# A nanobody against an IclR-type helix-turn-helix protein

We began with a nanobody modelled against an HTH iclR-type domain-containing protein from a Candidatus Aenigmatarchaeota archaeon, lying across the target's strands and a neighbouring helix.

Starting nanobody: QVQLQESGGGLVQPGGSLRLSCAASGSITSNYIIGWYRQAPGKQREQVATIIVRDLTNYADSVKGRFTISRDNAKNTVYLQMNSLKPEDTAVYYCNAKEPKGNKLENDSWGQGTQVTVSS

Target, possibly one domain of the protein: MEKSKRPSFYKNTSENVLKIFDVLKKARDEDGSYLTVSEISRRSGLHRWTVSRTIDMYMSQFLDVVMPEELEHVGVKIKLVRLSDPGIKKDAVLRSIRIKI

Modelled complex:
Amino acid sequence: MEKSKRPSFYKNTSENVLKIFDVLKKARDEDGSYLTVSEISRRSGLHRWTVSRTIDMYMSQFLDVVMPEELEHVGVKIKLVRLSDPGIKKDAVLRSIRIKI
Amino acid sequence: QVQLQESGGGLVQPGGSLRLSCAASGSITSNYIIGWYRQAPGKQREQVATIIVRDLTNYADSVKGRFTISRDNAKNTVYLQMNSLKPEDTAVYYCNAKEPKGNKLENDSWGQGTQVTVSS
Repeated sequence: MEKSKRPSFYKNTSENVLKIFDVLKKARDEDGSYLTVSEISRRSGLHRWTVSRTIDMYMSQFLDVVMPEELEHVGVKIKLVRLSDPGIKKDAVLRSIRIKI
Repeated sequence: QVQLQESGGGLVQPGGSLRLSCAASGSITSNYIIGWYRQAPGKQREQVATIIVRDLTNYADSVKGRFTISRDNAKNTVYLQMNSLKPEDTAVYYCNAKEPKGNKLENDSWGQGTQVTVSS
């Protein structure tokens, strides 16, 4: 198995994706709810910046993401997230990360 | 498509309180973004308070600490508790609901408004 040039950075990315996926999968299965980045942060234990960046860079193709830009002019900046399909498998998401990294 | 009806407006003295209600005809699920907006004569409509998915709330700076938005899902109703009212709070108050679907906010619904007048 070859070492990555930046192994701790890329190993942490996969771990972050898995934590976020598990939160989103559970919420999708329970009631189909969207979650805010702040709520994903709270449930996953990841910092909000880490959650938002990880979603945007590695997970967007598997997610419904709503950013209500019409509220931006009043200072409301939020990102609402859910798995786009409740049937998405963790392995498919992990496989996608390997290609990108 | 939900239909929204505001109530609870009226005339109140400075320092007084009012509670506005926004009753929905359809189910307002936890996914809805629901807000109170106000418009004074000759001014643009401005956001006052928003409740976003479950319990996340946001307030205009001018009302923080005085106004509280809340939701009663059993009654399909959102409330705006307005305390320590000032003459500058005088406006028509509107309820708005938006629903996230896929990657967009859809089903943007507005009520007809309720007048709030703060005057001695």

Numbering ran sequentially along each chain, without an antibody scheme. In the nanobody's CDR1, Asn31 hydrogen-bonded to the backbone of target Tyr34. CDR2 rested against target Val76, Ile78 and Leu80. In CDR3, the Gly102 backbone bonded to target Tyr34, and Asn103 to the backbone of target Val65.

Structures and outcomes were computed rather than measured, each effect coming from a comparison of predicted interfaces. A script made every mutant from the incumbent, the best nanobody so far.

## Around target Tyr34

The first mutant, R54H, L56R and P100S, was predicted to bind far worse. Binder Arg54 had formed a salt bridge with target Asp31, and Pro100 had leaned on target Tyr34. The mutant could not be placed reliably, so its contacts were unknown.

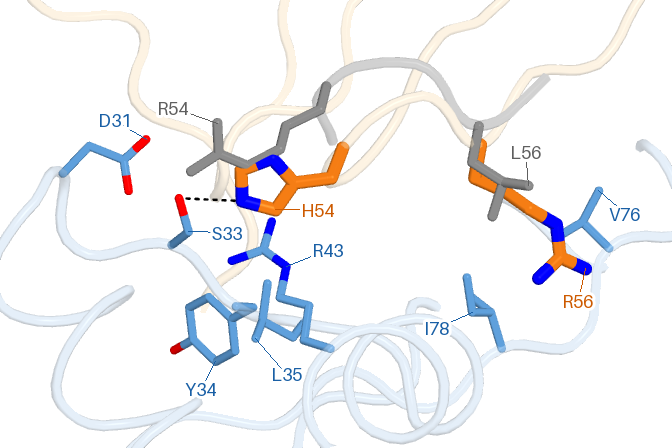
R54H and L56R near target Asp31, Arg43 and Ile78, with old side chains gray, new ones orange and target residues blue. Throughout, dashed lines are the polar contacts of just the one model drawn; a bond that most other predictions lack is treated as absent in the text.

N58F with P100L was expected to enhance affinity, and became the incumbent. Binder Phe58 reached beyond target Val76 to Leu71, Val74 and Ile78, while Leu100 kept target Tyr34 and added Val66 and Leu80. Either could have helped by covering hydrophobic surface.

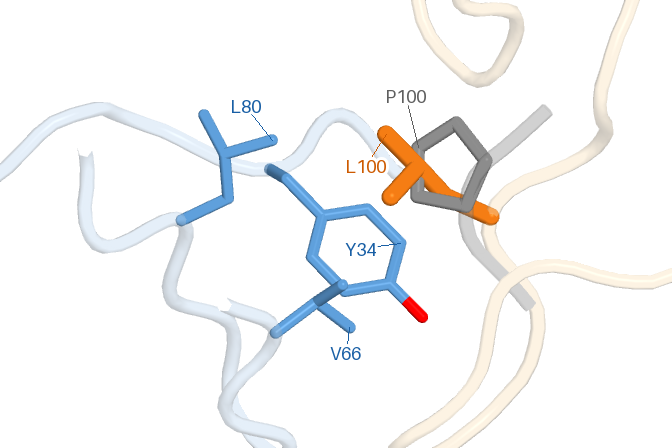
P100L beside target Tyr34, Val66 and Leu80.

Next came S30T, L56I and N103E, a mutant less likely to bind, by the model. Binder Thr30 gained a hydrogen bond to target Ser33, but Glu103 gave up the bond to target Val65 and sat against Asp64, where the negative charges probably repelled.

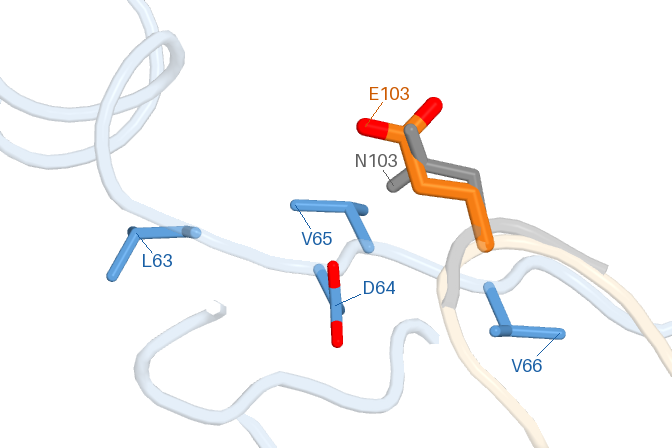
N103E beside target Asp64 and Val65.

With N31Y and K104H, the nanobody was expected to be a much weaker binder, and no dependable pose emerged. In the incumbent, Asn31 had only grazed the target around Tyr34, and Lys104 had brushed target Val66, so the contacts explained little.

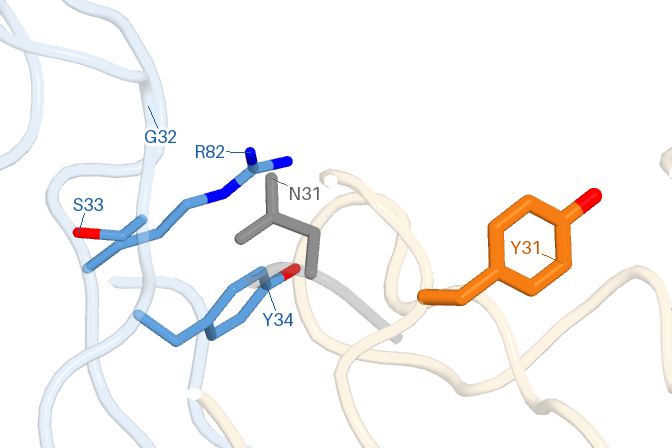
N31Y, overlaid on the earlier pose, near target Gly32, Ser33, Tyr34 and Arg82.

## CDR2 and the flanking loops

S30V, V53P and R54N together were predicted to bind better and were carried forward. Binder Val30 settled against target Asp31, while Pro53 eased away from target Tyr34. Replacing Arg54 removed a salt bridge, by then with target Glu30, but also took a positive charge away from target Arg43, perhaps a worthwhile exchange.

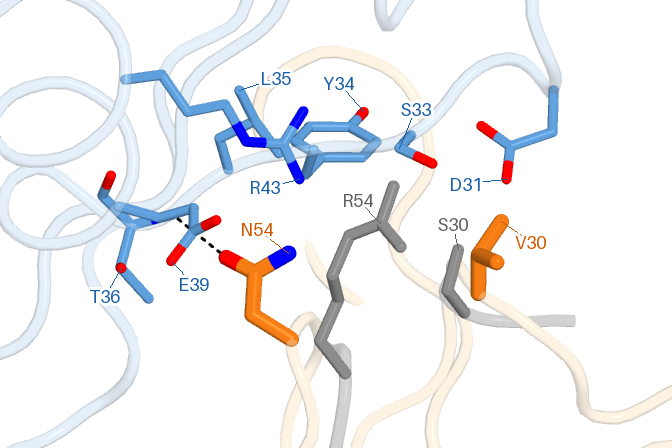
R54N and S30V near target Asp31, Glu39 and Arg43.

The mutant with N54S, F58G and L105T was more likely to bind, by the model, and took over as incumbent. All three new residues made only light contact, so why? Elsewhere, binder Ile33 now met target Leu71, Thr50 met target Val74, and Tyr59 formed a backbone-to-backbone hydrogen bond with that same valine. Smaller side chains may have let the nanobody settle against the helix.

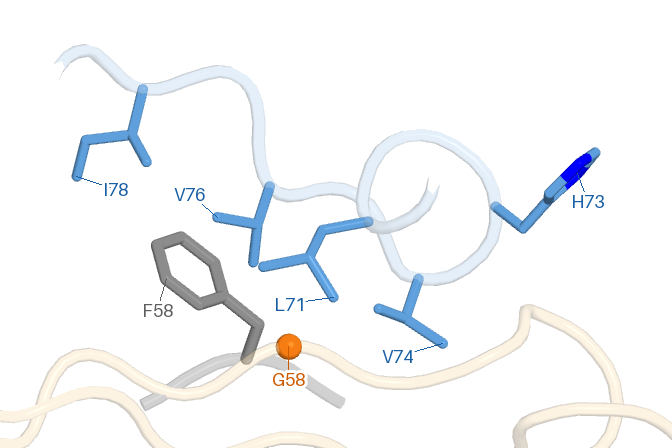
F58G beside target Leu71, Val74, Val76 and Ile78.

V30K, Y59R and K98Y were expected to reduce affinity. Yet binder Lys30 gained a salt bridge to target Asp31, Tyr98 bonded to target Glu70, and Arg59 kept the backbone bond. These contacts did not account for the decline.

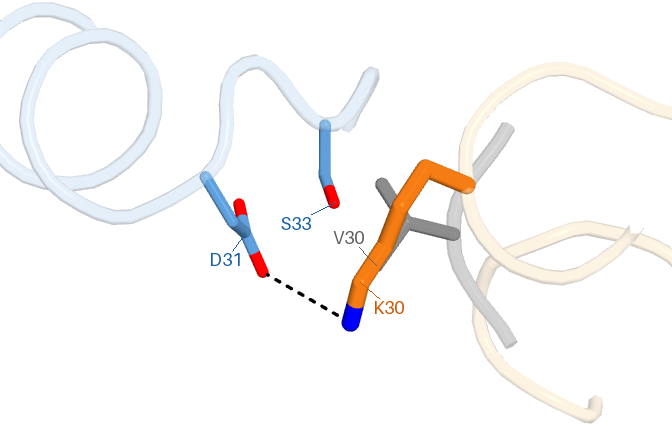
V30K beside target Asp31 and Ser33.

For Y59G, K98N and L100D, the prediction was far worse binding, with no trustworthy placement. Binder Leu100 had nestled among target Tyr34, Val66 and Leu80, where burying aspartate would presumably be costly, though the other mutations may have contributed.

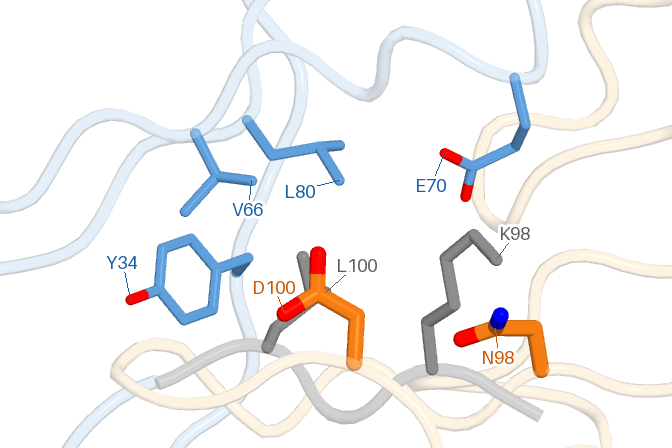
L100D and K98N near target Tyr34, Val66, Glu70 and Leu80.

Combining V30S, G58F and K98R gave what was expected to be a weaker binder. Phe58 regained hydrophobic contacts, and Arg98 paired with target Glu70. However, binder Asn31 lost its bonds to the target backbone and Ile33 left target Leu71, suggesting that local gains disturbed the wider fit.

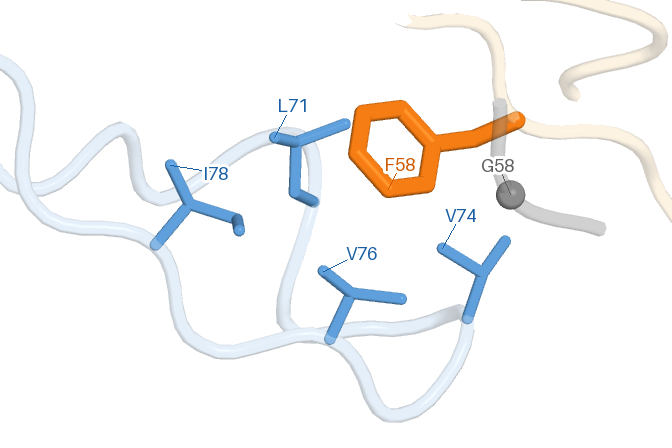
G58F beside target Leu71, Val76 and Ile78.

## The target's strands and adjoining loops

N31S, Y59H and K98L made the nanobody less likely to bind, by the model. Binder Asn31 had bonded to the backbone of target Gly32 and Tyr34; the shorter serine found no lasting partner. His59 also lost the bond to target Val74. New contacts, including Leu98 against target Glu70, apparently did not compensate.

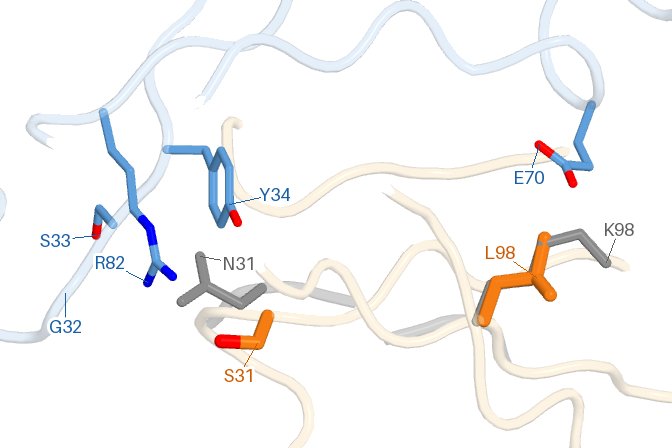
N31S and K98L near target Gly32, Tyr34 and Glu70.

K98H, G102R and N103V were expected to reduce affinity sharply. Binder Arg102 made a salt bridge with target Asp64, but CDR3's hydrogen bonds to target Tyr34 and Val65 vanished, and neither His98 nor Val103 held a contact. The loop had probably lost its anchoring.

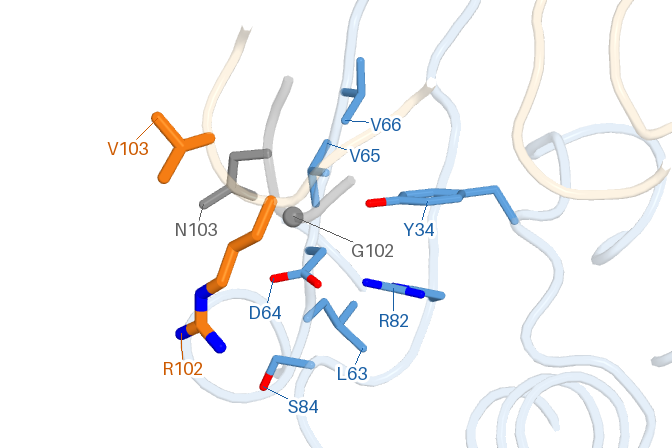
G102R and N103V near target Tyr34, Asp64 and Val65.

The mutant bearing L56D, G58L and L100G was predicted to bind much worse, and its position was uncertain. Binder residues 56 and 58 had only skimmed the target, whereas Leu100 had covered a hydrophobic patch. Glycine left no side chain for that job, one plausible cause.

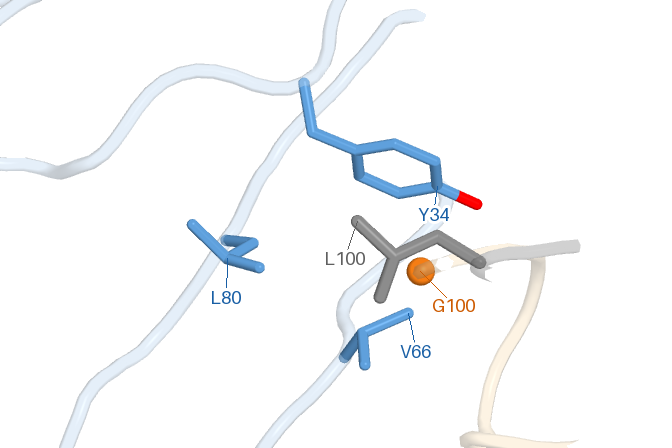
L100G beside target Tyr34, Val66 and Leu80.

A weaker binder was expected from V30F, S54D and Y59T. Binder positions 30 and 59 kept their partners, but Asp54 pressed against target Glu39. As at position 103, neighbouring acids may have repelled.

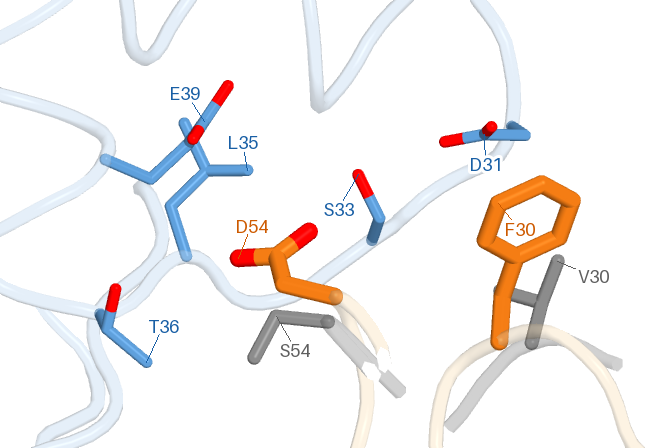
V30F and S54D near target Asp31, Ser33 and Glu39.

T57S with G102V was far less likely to bind, by the model. Binder residue 57 still just brushed target Val76. Val102 touched target Asp64 but lost the bond to Tyr34, and binder Asn103, though unchanged, let go of target Val65. Perhaps the loop needed a backbone shape that glycine adopts easily.

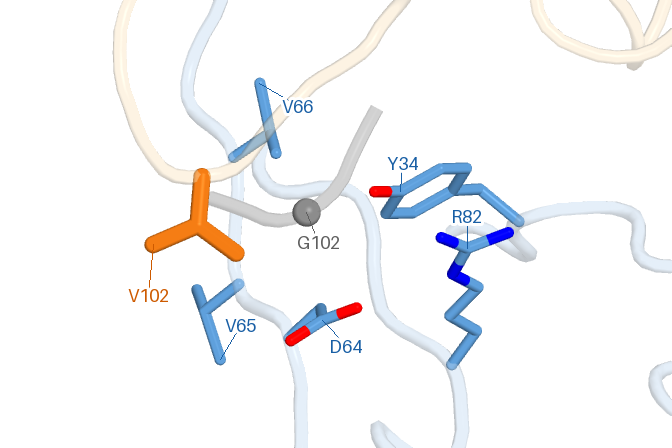
G102V near target Tyr34, Asp64 and Val65.

With V30R, N31Q and T57K, the nanobody was predicted to bind worse. Arg30 gained a salt bridge and a hydrogen bond with target Asp31, while Lys57 stayed peripheral. Gln31 lost the bonds to target Gly32 and Tyr34, suggesting that the amide's reach mattered, since glutamine is just one carbon longer.

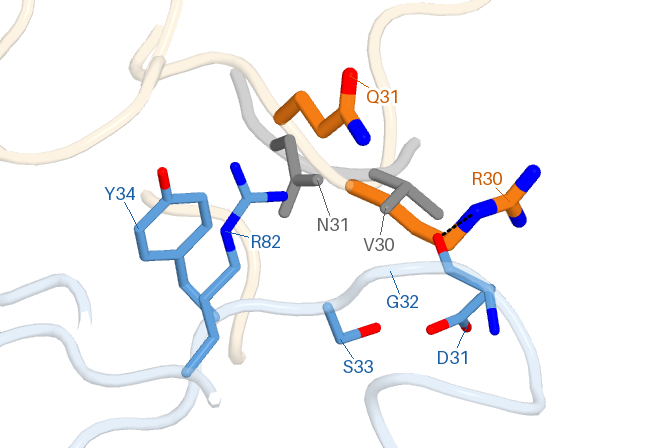
N31Q and V30R near target Asp31, Gly32 and Tyr34.

L56Y, L100F and G102V were expected to reduce affinity greatly. Binder Tyr56 spread over target Thr36, Ser38 and Ile78, and Phe100 retained leucine's partners. But position 102 again lost its hydrogen bond, and Asn31 released target Gly32, losses the added packing seemingly could not offset.

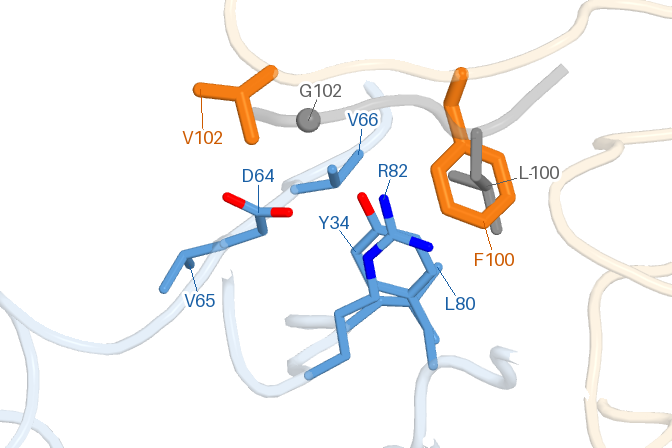
L100F and G102V near target Tyr34, Asp64, Val66 and Leu80.

## The helix from target Glu70 to Val74

K98R with G102Y was expected to be a far weaker binder. The pose shifted, with binder Arg98, Ile33 and Gln47 engaging target Glu70. Tyr102 had no stable contact and Asn31 lost its hold on target Gly32 and Tyr34, so gripping the helix appeared to be a poor substitute.

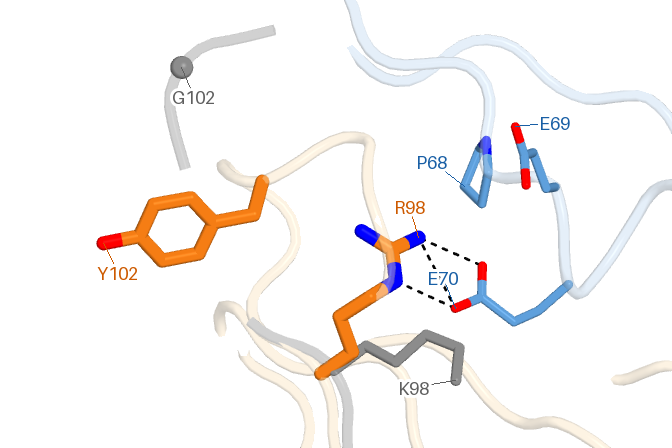
G102Y and K98R near target Pro68, Glu69 and Glu70, with the old binder overlaid on the new pose.

T50N, I52L and G58I left predicted binding about the same, and the incumbent stayed. Binder Leu52 added target Thr36, Ile58 lay against target Val74 and Ile78, and Tyr37 bonded to target Glu70. Meanwhile Val74 lost its packing with binder residues 47 and 50 and its bond with Tyr59. Gains and losses seemed to cancel.

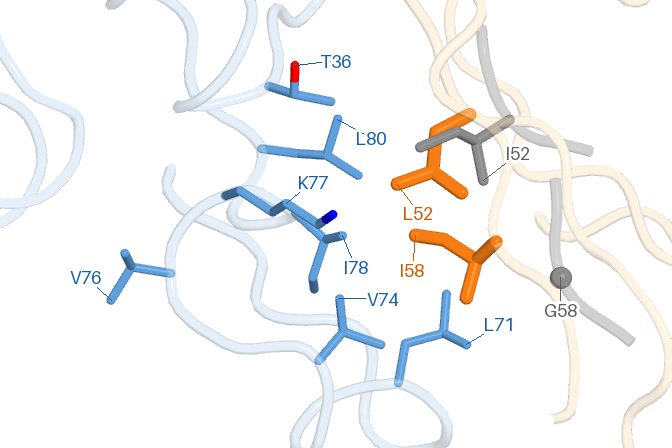
I52L and G58I near target Thr36, Val74 and Ile78.

V30K, T50N and Y59L made binding less likely, by the model. Binder Lys30 bonded to the backbone of target Asp31, but Asn50 no longer rested on target Val74, and Leu59 lost the backbone bond there. A looser hold on the helix may have been responsible.

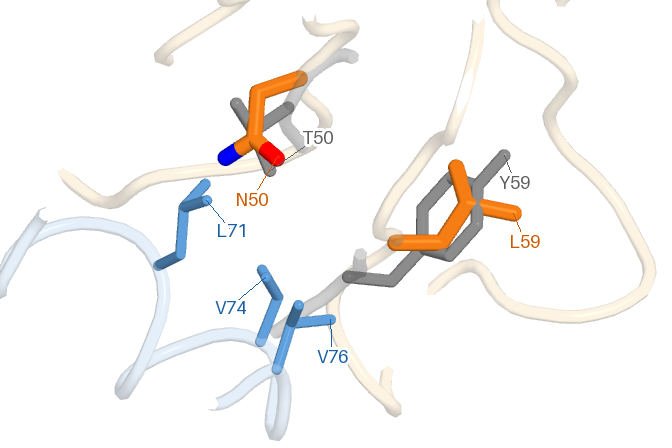
T50N and Y59L near target Leu71, Val74 and Val76.

## The whole interface

The best design overall was the incumbent established by N54S, F58G and L105T. It differed from the start by S30V, V53P, R54S, N58G, P100L and L105T, and was predicted to bind far better, with a confidently modelled interface.

Its sequence: QVQLQESGGGLVQPGGSLRLSCAASGSITVNYIIGWYRQAPGKQREQVATIIPSDLTGYADSVKGRFTISRDNAKNTVYLQMNSLKPEDTAVYYCNAKELKGNKTENDSWGQGTQVTVSS

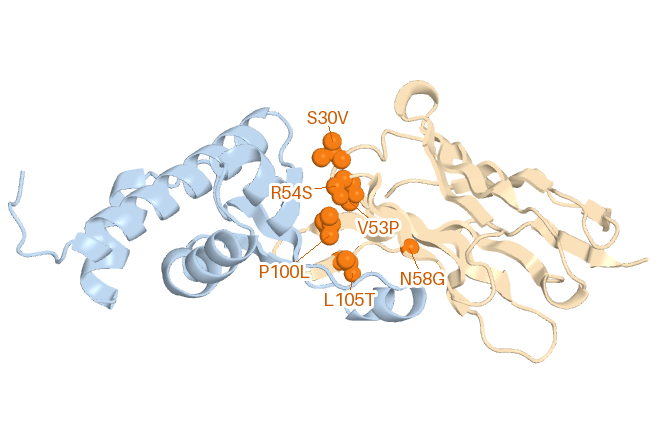
The final complex, with the target pale blue, the binder pale orange and side chains changed from the start as orange spheres.

So what did this target want? The predictions favored hydrogen bonds from binder Asn31, Gly102 and Asn103 to the target around Tyr34 and Val65, with a hydrophobic leucine at position 100 covering target Tyr34, Val66 and Leu80. Around the helix, they favored packing by binder Ile33, Gln47, Thr50 and Ile52, plus the backbone bond from Tyr59. Valine suited binder position 30, and small neutral residues suited 54. Glycine served at 58, although isoleucine was tolerated alongside other changes.

Because mutations always came in groups, these preferences remained inferences. Still, the predictions went against every mutant replacing binder Asn31 and, heavily, every one replacing Gly102. They also disfavored small or polar residues at binder position 100, and acids facing target Glu39 or Asp64. New salt bridges never came with a predicted gain, and were no reason to give up the backbone hydrogen bonds.